# Redesigning an antibody against a plant U-box domain

The target is the U-box domain of Arabidopsis thaliana U-box domain-containing protein 18: LKVEDLLCPISLEIMTDPVVIETGHTYDRSSITKWFGSGNITCPITGKILTSTELVDNVSVRQVIRKHCKTNGIV

The starting antibody Fv, with heavy (HC) and light (LC) chains each numbered sequentially: VH: EVQLVESGAEVKKPGSSVKVSCKASGYNFIFSAIHWVRQAPGQGLEWMGGIIPFIDDTYYAQKFQGRVTITADESTSTAYMELSSLRSEDTAVYYCARFRFLSPDGRDVWGQGTTVTVSS VL: QSALTQPASVSGSLGQSVTISCTGTSSDIGRNSFISWYQQHPGKAPNLMIYETIRASGVSNRFSGSKSGNTASLTISGLQAEDEADYYCSSRSVDRIIVFGGGTKLTVL

Backbone model:
Amino acid sequence: LKVEDLLCPISLEIMTDPVVIETGHTYDRSSITKWFGSGNITCPITGKILTSTELVDNVSVRQVIRKHCKTNGIV
Amino acid sequence: EVQLVESGAEVKKPGSSVKVSCKASGYNFIFSAIHWVRQAPGQGLEWMGGIIPFIDDTYYAQKFQGRVTITADESTSTAYMELSSLRSEDTAVYYCARFRFLSPDGRDVWGQGTTVTVSS
Amino acid sequence: QSALTQPASVSGSLGQSVTISCTGTSSDIGRNSFISWYQQHPGKAPNLMIYETIRASGVSNRFSGSKSGNTASLTISGLQAEDEADYYCSSRSVDRIIVFGGGTKLTVL
């Protein structure tokens, strides 16, 4: 996995709660929720207008981040 | 409270190197990128590069590629920026910064700035 | 390297509004890039004001940002003396490269 796959494209932080939106892109829940809450119903990366703002957990990314933390003694 | 505290001012001769430190506190150091931005007297802001300590990943502005090295020491929560082959035009204030775009606190944090003067 | 173009200076009277523009190429301001605005008072570090169209925490609602085509704009309404500062736009790509504009000196008359 590339480091970009672990970073929220909005915050540039390692994601703590990765979620997938309609376009298949992953963001941290807190960041994308603030984006939508400001009235933006678009994908931040692509600009595509969304038909749904539903968020789906990205279990794969969450597990990669958790595994890295455990392997390196990061709490 | 999130803080970034930089090392003290430096006076350097051309051709030498400078290494500026940036000690972080108040957050989990390894999860956020630390960026380095400089500003020459009377000039604008210039991004130099950054590091993500979580995976020890660095990235640099093309202008500084080959002259700048950014590192992090997780045990001391300190980032470093080393600029080599100094020239008089490298005289500037060097900031470290943590950007937190659309995070819960929504706030950037900057170091106080380190003045580096390069003179013959 | 791409450059973001800002006017060198703008001015406005107390209580009025000013708009500062930031123009770049499509790679600087278009798709896959995020625009930010920073305020810098003399002798101090910059401070984030706007990310895209969203104000940073604690920033007055007198500050607003917009983006259209290859131009981003910062509008400051109800000008106050403390708004006198340098203002920088910044473009950040998803590959983490950051570019700053040349800065705009705002004078409050």

All structures and outcomes here are computed predictions, with no experimental confirmation.

## 1. HC I55E/R98N/L102T

This variant carries HC I55E/R98N/L102T and underperforms the starting design, our first incumbent, in predicted binding. HC L102 packs against target I10, S31, K34 and W35, while the shorter threonine reaches only S31. That loss may outweigh the new hydrogen bond from HC E55 to target H68. HC position 98 makes no steady contact either way.

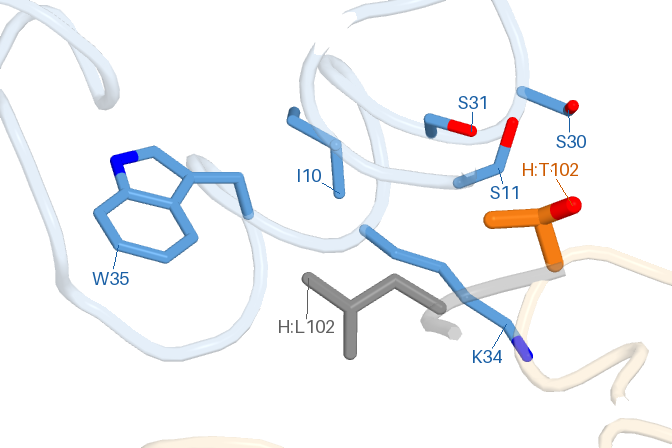
HC L102T near target I10, S31, K34 and W35, with the old side chain gray, the new one orange and target residues blue. The close-ups each come from a single predicted structure, whose polar contacts are dashed; the description keeps to bonds found in a majority of the models.

## 2. HC I55F and LC R92H

In the predictions, HC I55F with LC R92H appears to boost binding slightly, making this the incumbent. HC I55 touches only target V3, whereas phenylalanine also spans L6, I14 and H68, a largely hydrophobic patch suited to a broad ring. LC H92 still meets target L12 and hydrogen-bonds to the I10 backbone, but drops arginine's bond to P9. The added packing is a plausible cause, though neither substitution is tested alone.

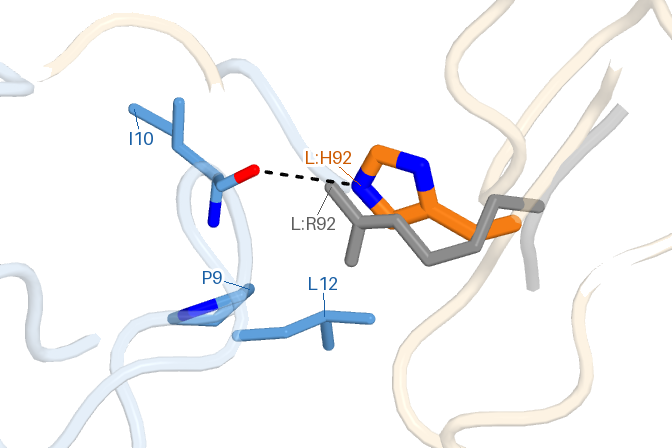
LC R92H beside target P9, I10 and L12.

## 3. HC F101Y and LC E52I/R96I

Next come HC F101Y and LC E52I/R96I, and predicted affinity worsens. LC R96 forms a salt bridge with target E4 and rests against L7. Isoleucine cannot pair with that charge and only grazes L7 and L12, which may explain the decline. HC position 101 shifts from target S11 to I10 and L12, while LC position 52 stays on target W35.

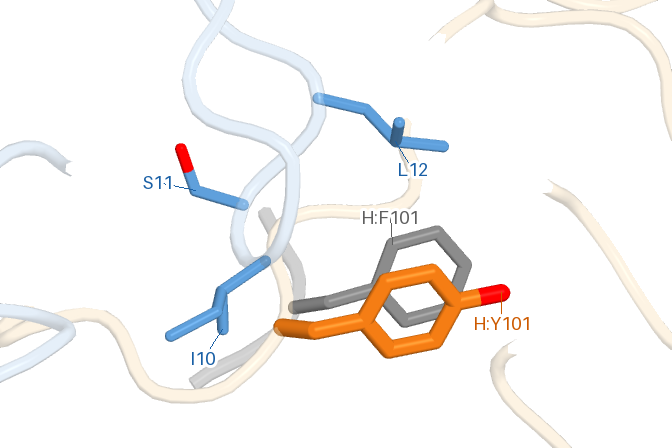
HC F101Y beside target I10, S11 and L12.

## 4. HC F101Y and LC S33N/D95G

With HC F101Y and LC S33N/D95G, the binder roughly matches the incumbent in modelled binding and does not replace it. The HC ring trades target S11 for I10, apparently an even exchange. Neither LC position holds a steady contact before or after.

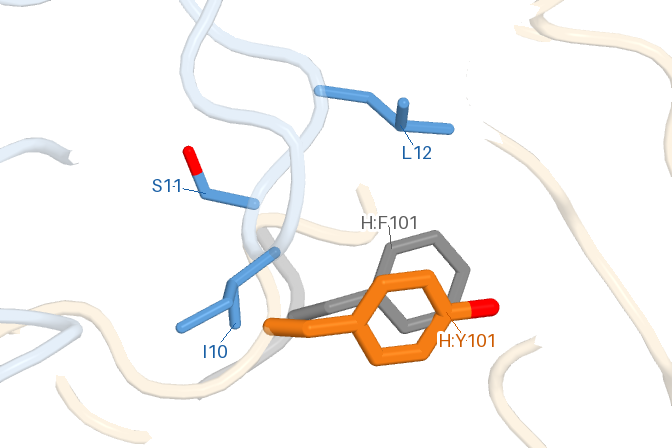
HC F101Y with target residues I10 through L12.

## 5. HC F54L and LC E52M

HC F54L with LC E52M appears neutral for predicted binding. HC F54 contacts target I14, I65, H68, C69 and I74, while leucine meets just I14 and N72, suggesting that the ring's wide reach is dispensable. LC M52 lies against target W35, as the glutamate does.

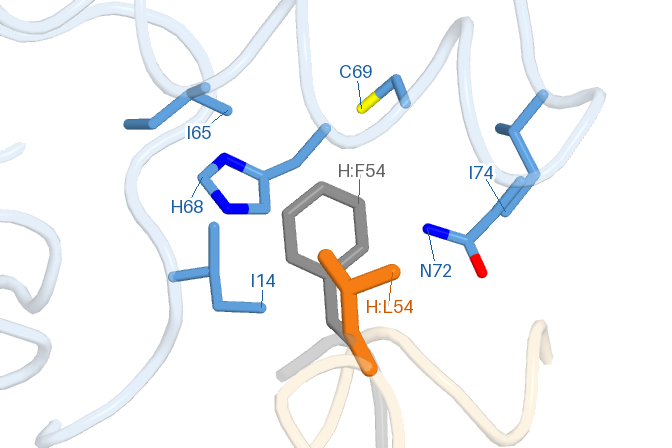
HC F54L among target I14, I65, H68, C69, N72 and I74.

## 6. HC F99L/F101Y

The substitutions are HC F99L/F101Y, and computed affinity holds about level. HC position 99 has no steady target contact with either side chain. HC position 101 again moves from target S11 to I10, and the added hydroxyl finds no hydrogen bond to the target.

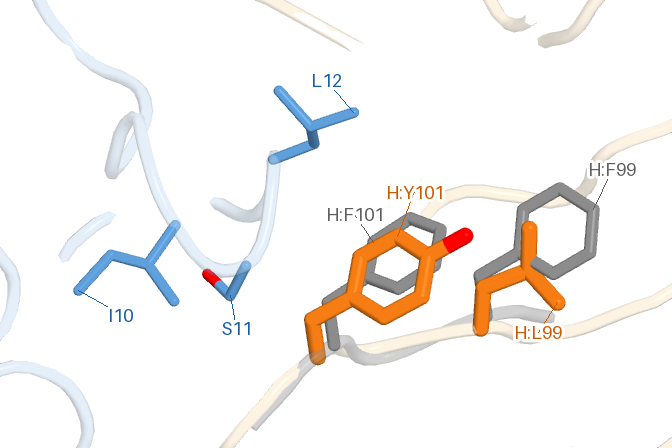
HC F99L/F101Y with target I10, S11 and L12.

## 7. HC F54L and LC S33N

A binder carrying HC F54L and LC S33N is predicted to bind about as well as the incumbent. The leucine now touches target I14, H68 and G73, so I14 is its constant partner. LC N33, like the serine, makes no lasting contact.

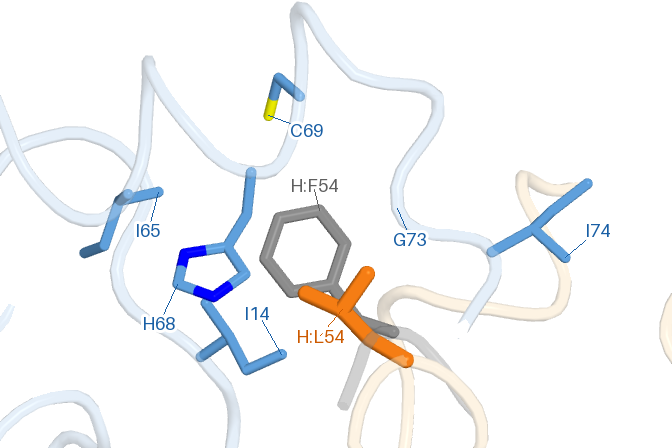
HC F54L among target I14, I65, H68, C69, G73 and I74.

## 8. HC F101Y and LC S33N

Pairing HC F101Y with LC S33N appears to leave modelled binding much the same. Tyrosine again swaps target S11 for I10, and asparagine stays unengaged. This is variant 4 without LC D95G, so that substitution seems to matter little.

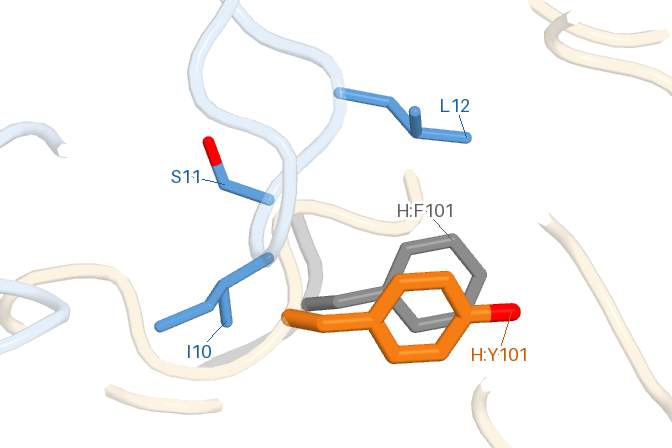
HC F101Y alongside target I10, S11 and L12.

## 9. HC R100N/L102F and LC N32D

With HC R100N/L102F and LC N32D, predicted affinity falls. Shortening and neutralizing HC R100 ends its contact with the acidic target E13. HC F102 keeps target I10 and K34 but loses W35 and the backbone hydrogen bond to S31. LC D32 only brushes target I45, where asparagine makes a backbone-to-backbone bond. Any of these losses could contribute.

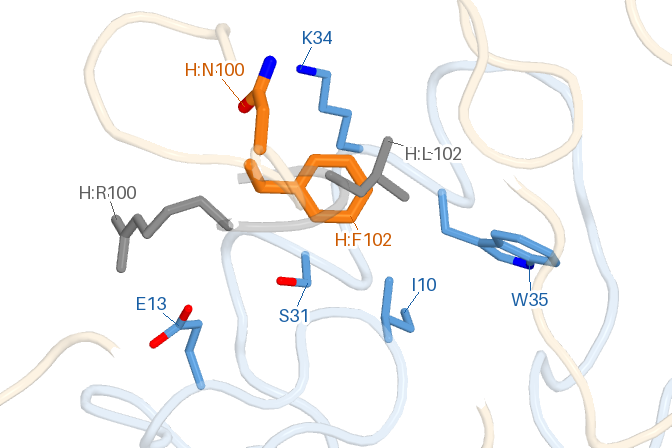
HC R100N/L102F with target I10, E13, S31, K34 and W35.

## 10. HC T58A/F101Y and LC E52M

This variant carries HC T58A/F101Y and LC E52M, outperforms the incumbent in predicted binding and replaces it. LC E52 touches only target W35, but methionine also reaches I10 and P44, and a flexible, uncharged chain plausibly suits that nonpolar cluster. HC Y101 stays on target S11, and HC position 58 has no steady contact. LC E52M brings neither this reach nor a gain in variant 5, so the combination may matter.

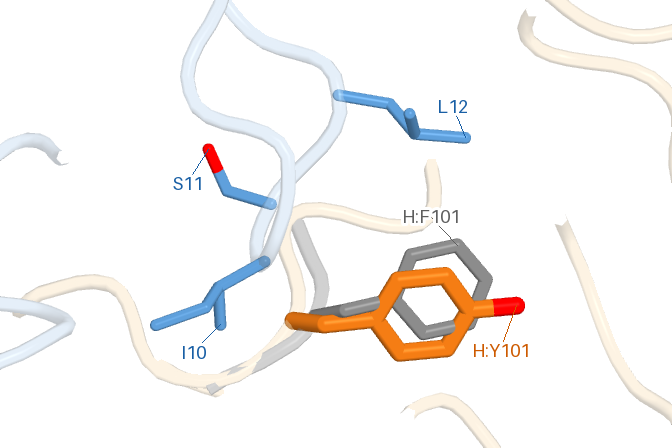
HC F101Y next to target I10, S11 and L12.

## 11. HC F54K and LC Y51V

In the predictions, HC F54K with LC Y51V appears neutral for binding. Lysine retains only target C69 from the ring's patch, and valine gives up tyrosine's packing and hydrogen bond with target I10. HC F31 and F55 pick up contacts nearby, but these hardly explain why the losses cost so little. The incumbent stays.

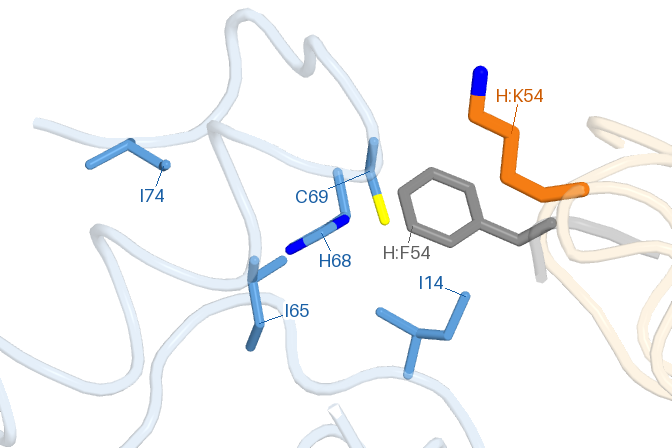
HC F54K among target I14, I65, H68, C69 and I74.

## 12. HC F54L/D105N/D108S and LC S33N

Next are HC F54L/D105N/D108S and LC S33N. Predicted affinity improves, and all four carry forward. In the incumbent, LC S33 already hydrogen-bonds to the target P44 backbone. Asparagine keeps that bond, adds one between the backbones and nestles against W35 and P44. HC L54 narrows its position's contacts to target I14 and N72.

HC positions 105 and 108 make no steady target contact, though removing their negative charges could alter the loop's shape or electrostatics. The other two substitutions are neutral together in variant 7, so the gain may depend on the lost charges or the new background.

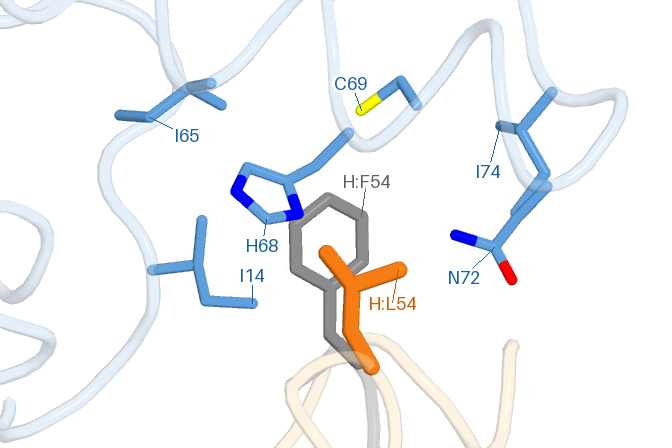
HC F54L with target I14, I65, H68, C69, N72 and I74.

## 13. HC I30Q and LC R31D/N33Y

Carrying HC I30Q and LC R31D/N33Y, the binder trails the incumbent in modelled binding. HC Q30 exchanges hydrophobic contact with target I74 for a hydrogen bond to N72. LC D31 only skims target I45 and T46, where arginine rests on T46. LC Y33 loses asparagine's whole hold on target W35 and P44, perhaps because the ring is too bulky.

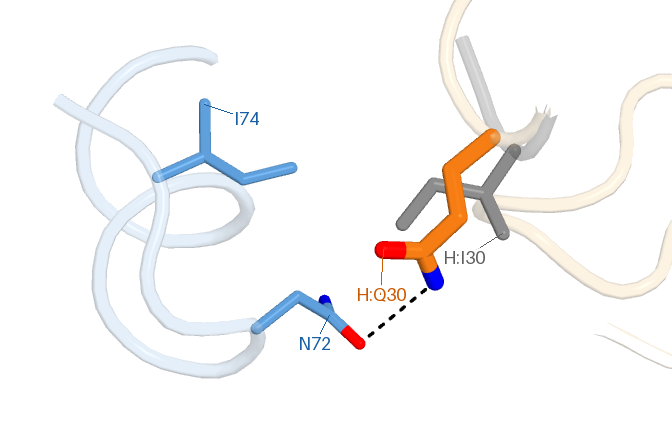
HC I30Q beside target N72 and I74.

## 14. HC F55N and LC R96K

HC F55N with LC R96K appears to compromise predicted binding. Asparagine keeps target V3 but leaves L6, I14 and H68. Lysine preserves the positive charge and the contact with target L7, yet loses the E4 salt bridge, hinting that arginine's reach and shape matter too.

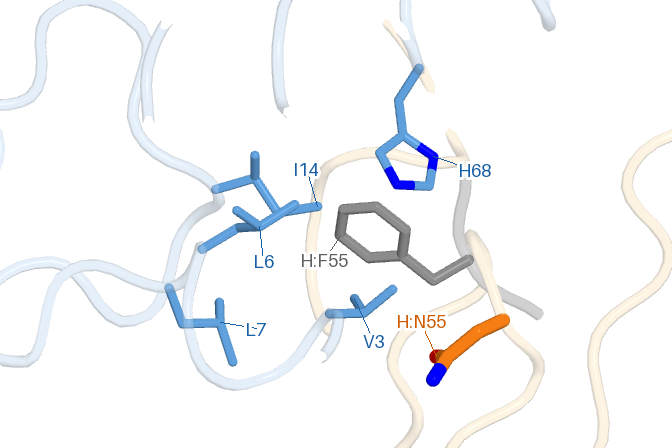
HC F55N among target V3, L6, L7, I14 and H68.

## What this target wants

The best design is variant 12, predicted to bind far better than the start. It combines HC F54L/I55F/T58A/F101Y/D105N/D108S with LC S33N/E52M/R92H.

Its sequence: VH: EVQLVESGAEVKKPGSSVKVSCKASGYNFIFSAIHWVRQAPGQGLEWMGGIIPLFDDAYYAQKFQGRVTITADESTSTAYMELSSLRSEDTAVYYCARFRYLSPNGRSVWGQGTTVTVSS VL: QSALTQPASVSGSLGQSVTISCTGTSSDIGRNNFISWYQQHPGKAPNLMIYMTIRASGVSNRFSGSKSGNTASLTISGLQAEDEADYYCSSHSVDRIIVFGGGTKLTVL

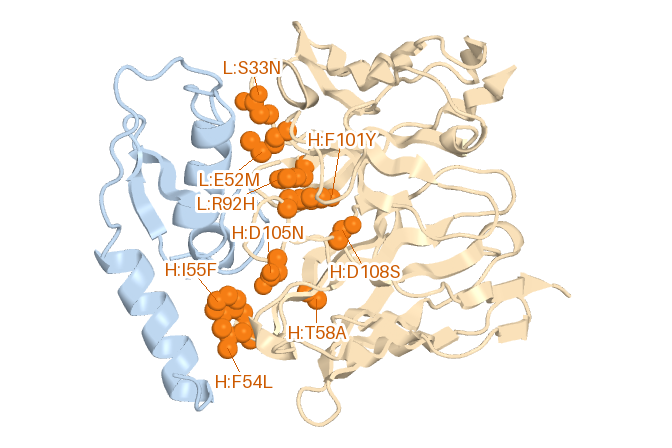
The final complex, with the target pale blue, the binder pale orange and side chains that differ from the start as orange spheres.

Every variant bundles substitutions, so preferences at single positions are inferences. The predictions favor hydrophobic coverage: phenylalanine at HC 55 across target V3, L6, I14 and H68, leucine at HC 102 against target I10 and K34, methionine at LC 52 among target I10, W35 and P44, and isoleucine at HC 30 on target I74.

Around that packing, they favor arginine at LC 96 and HC 100, facing target E4 and E13 respectively, and, in the final background, asparagine at LC 33 bonded to the target P44 backbone. HC 54 tolerates quite different side chains, and HC 101 accepts phenylalanine or tyrosine.

The predictions disfavor combinations that put polar residues at HC 30 or 55, threonine or phenylalanine at HC 102, aspartate at LC 31 or 32, or tyrosine at LC 33, as well as those that replace LC R96 or HC R100.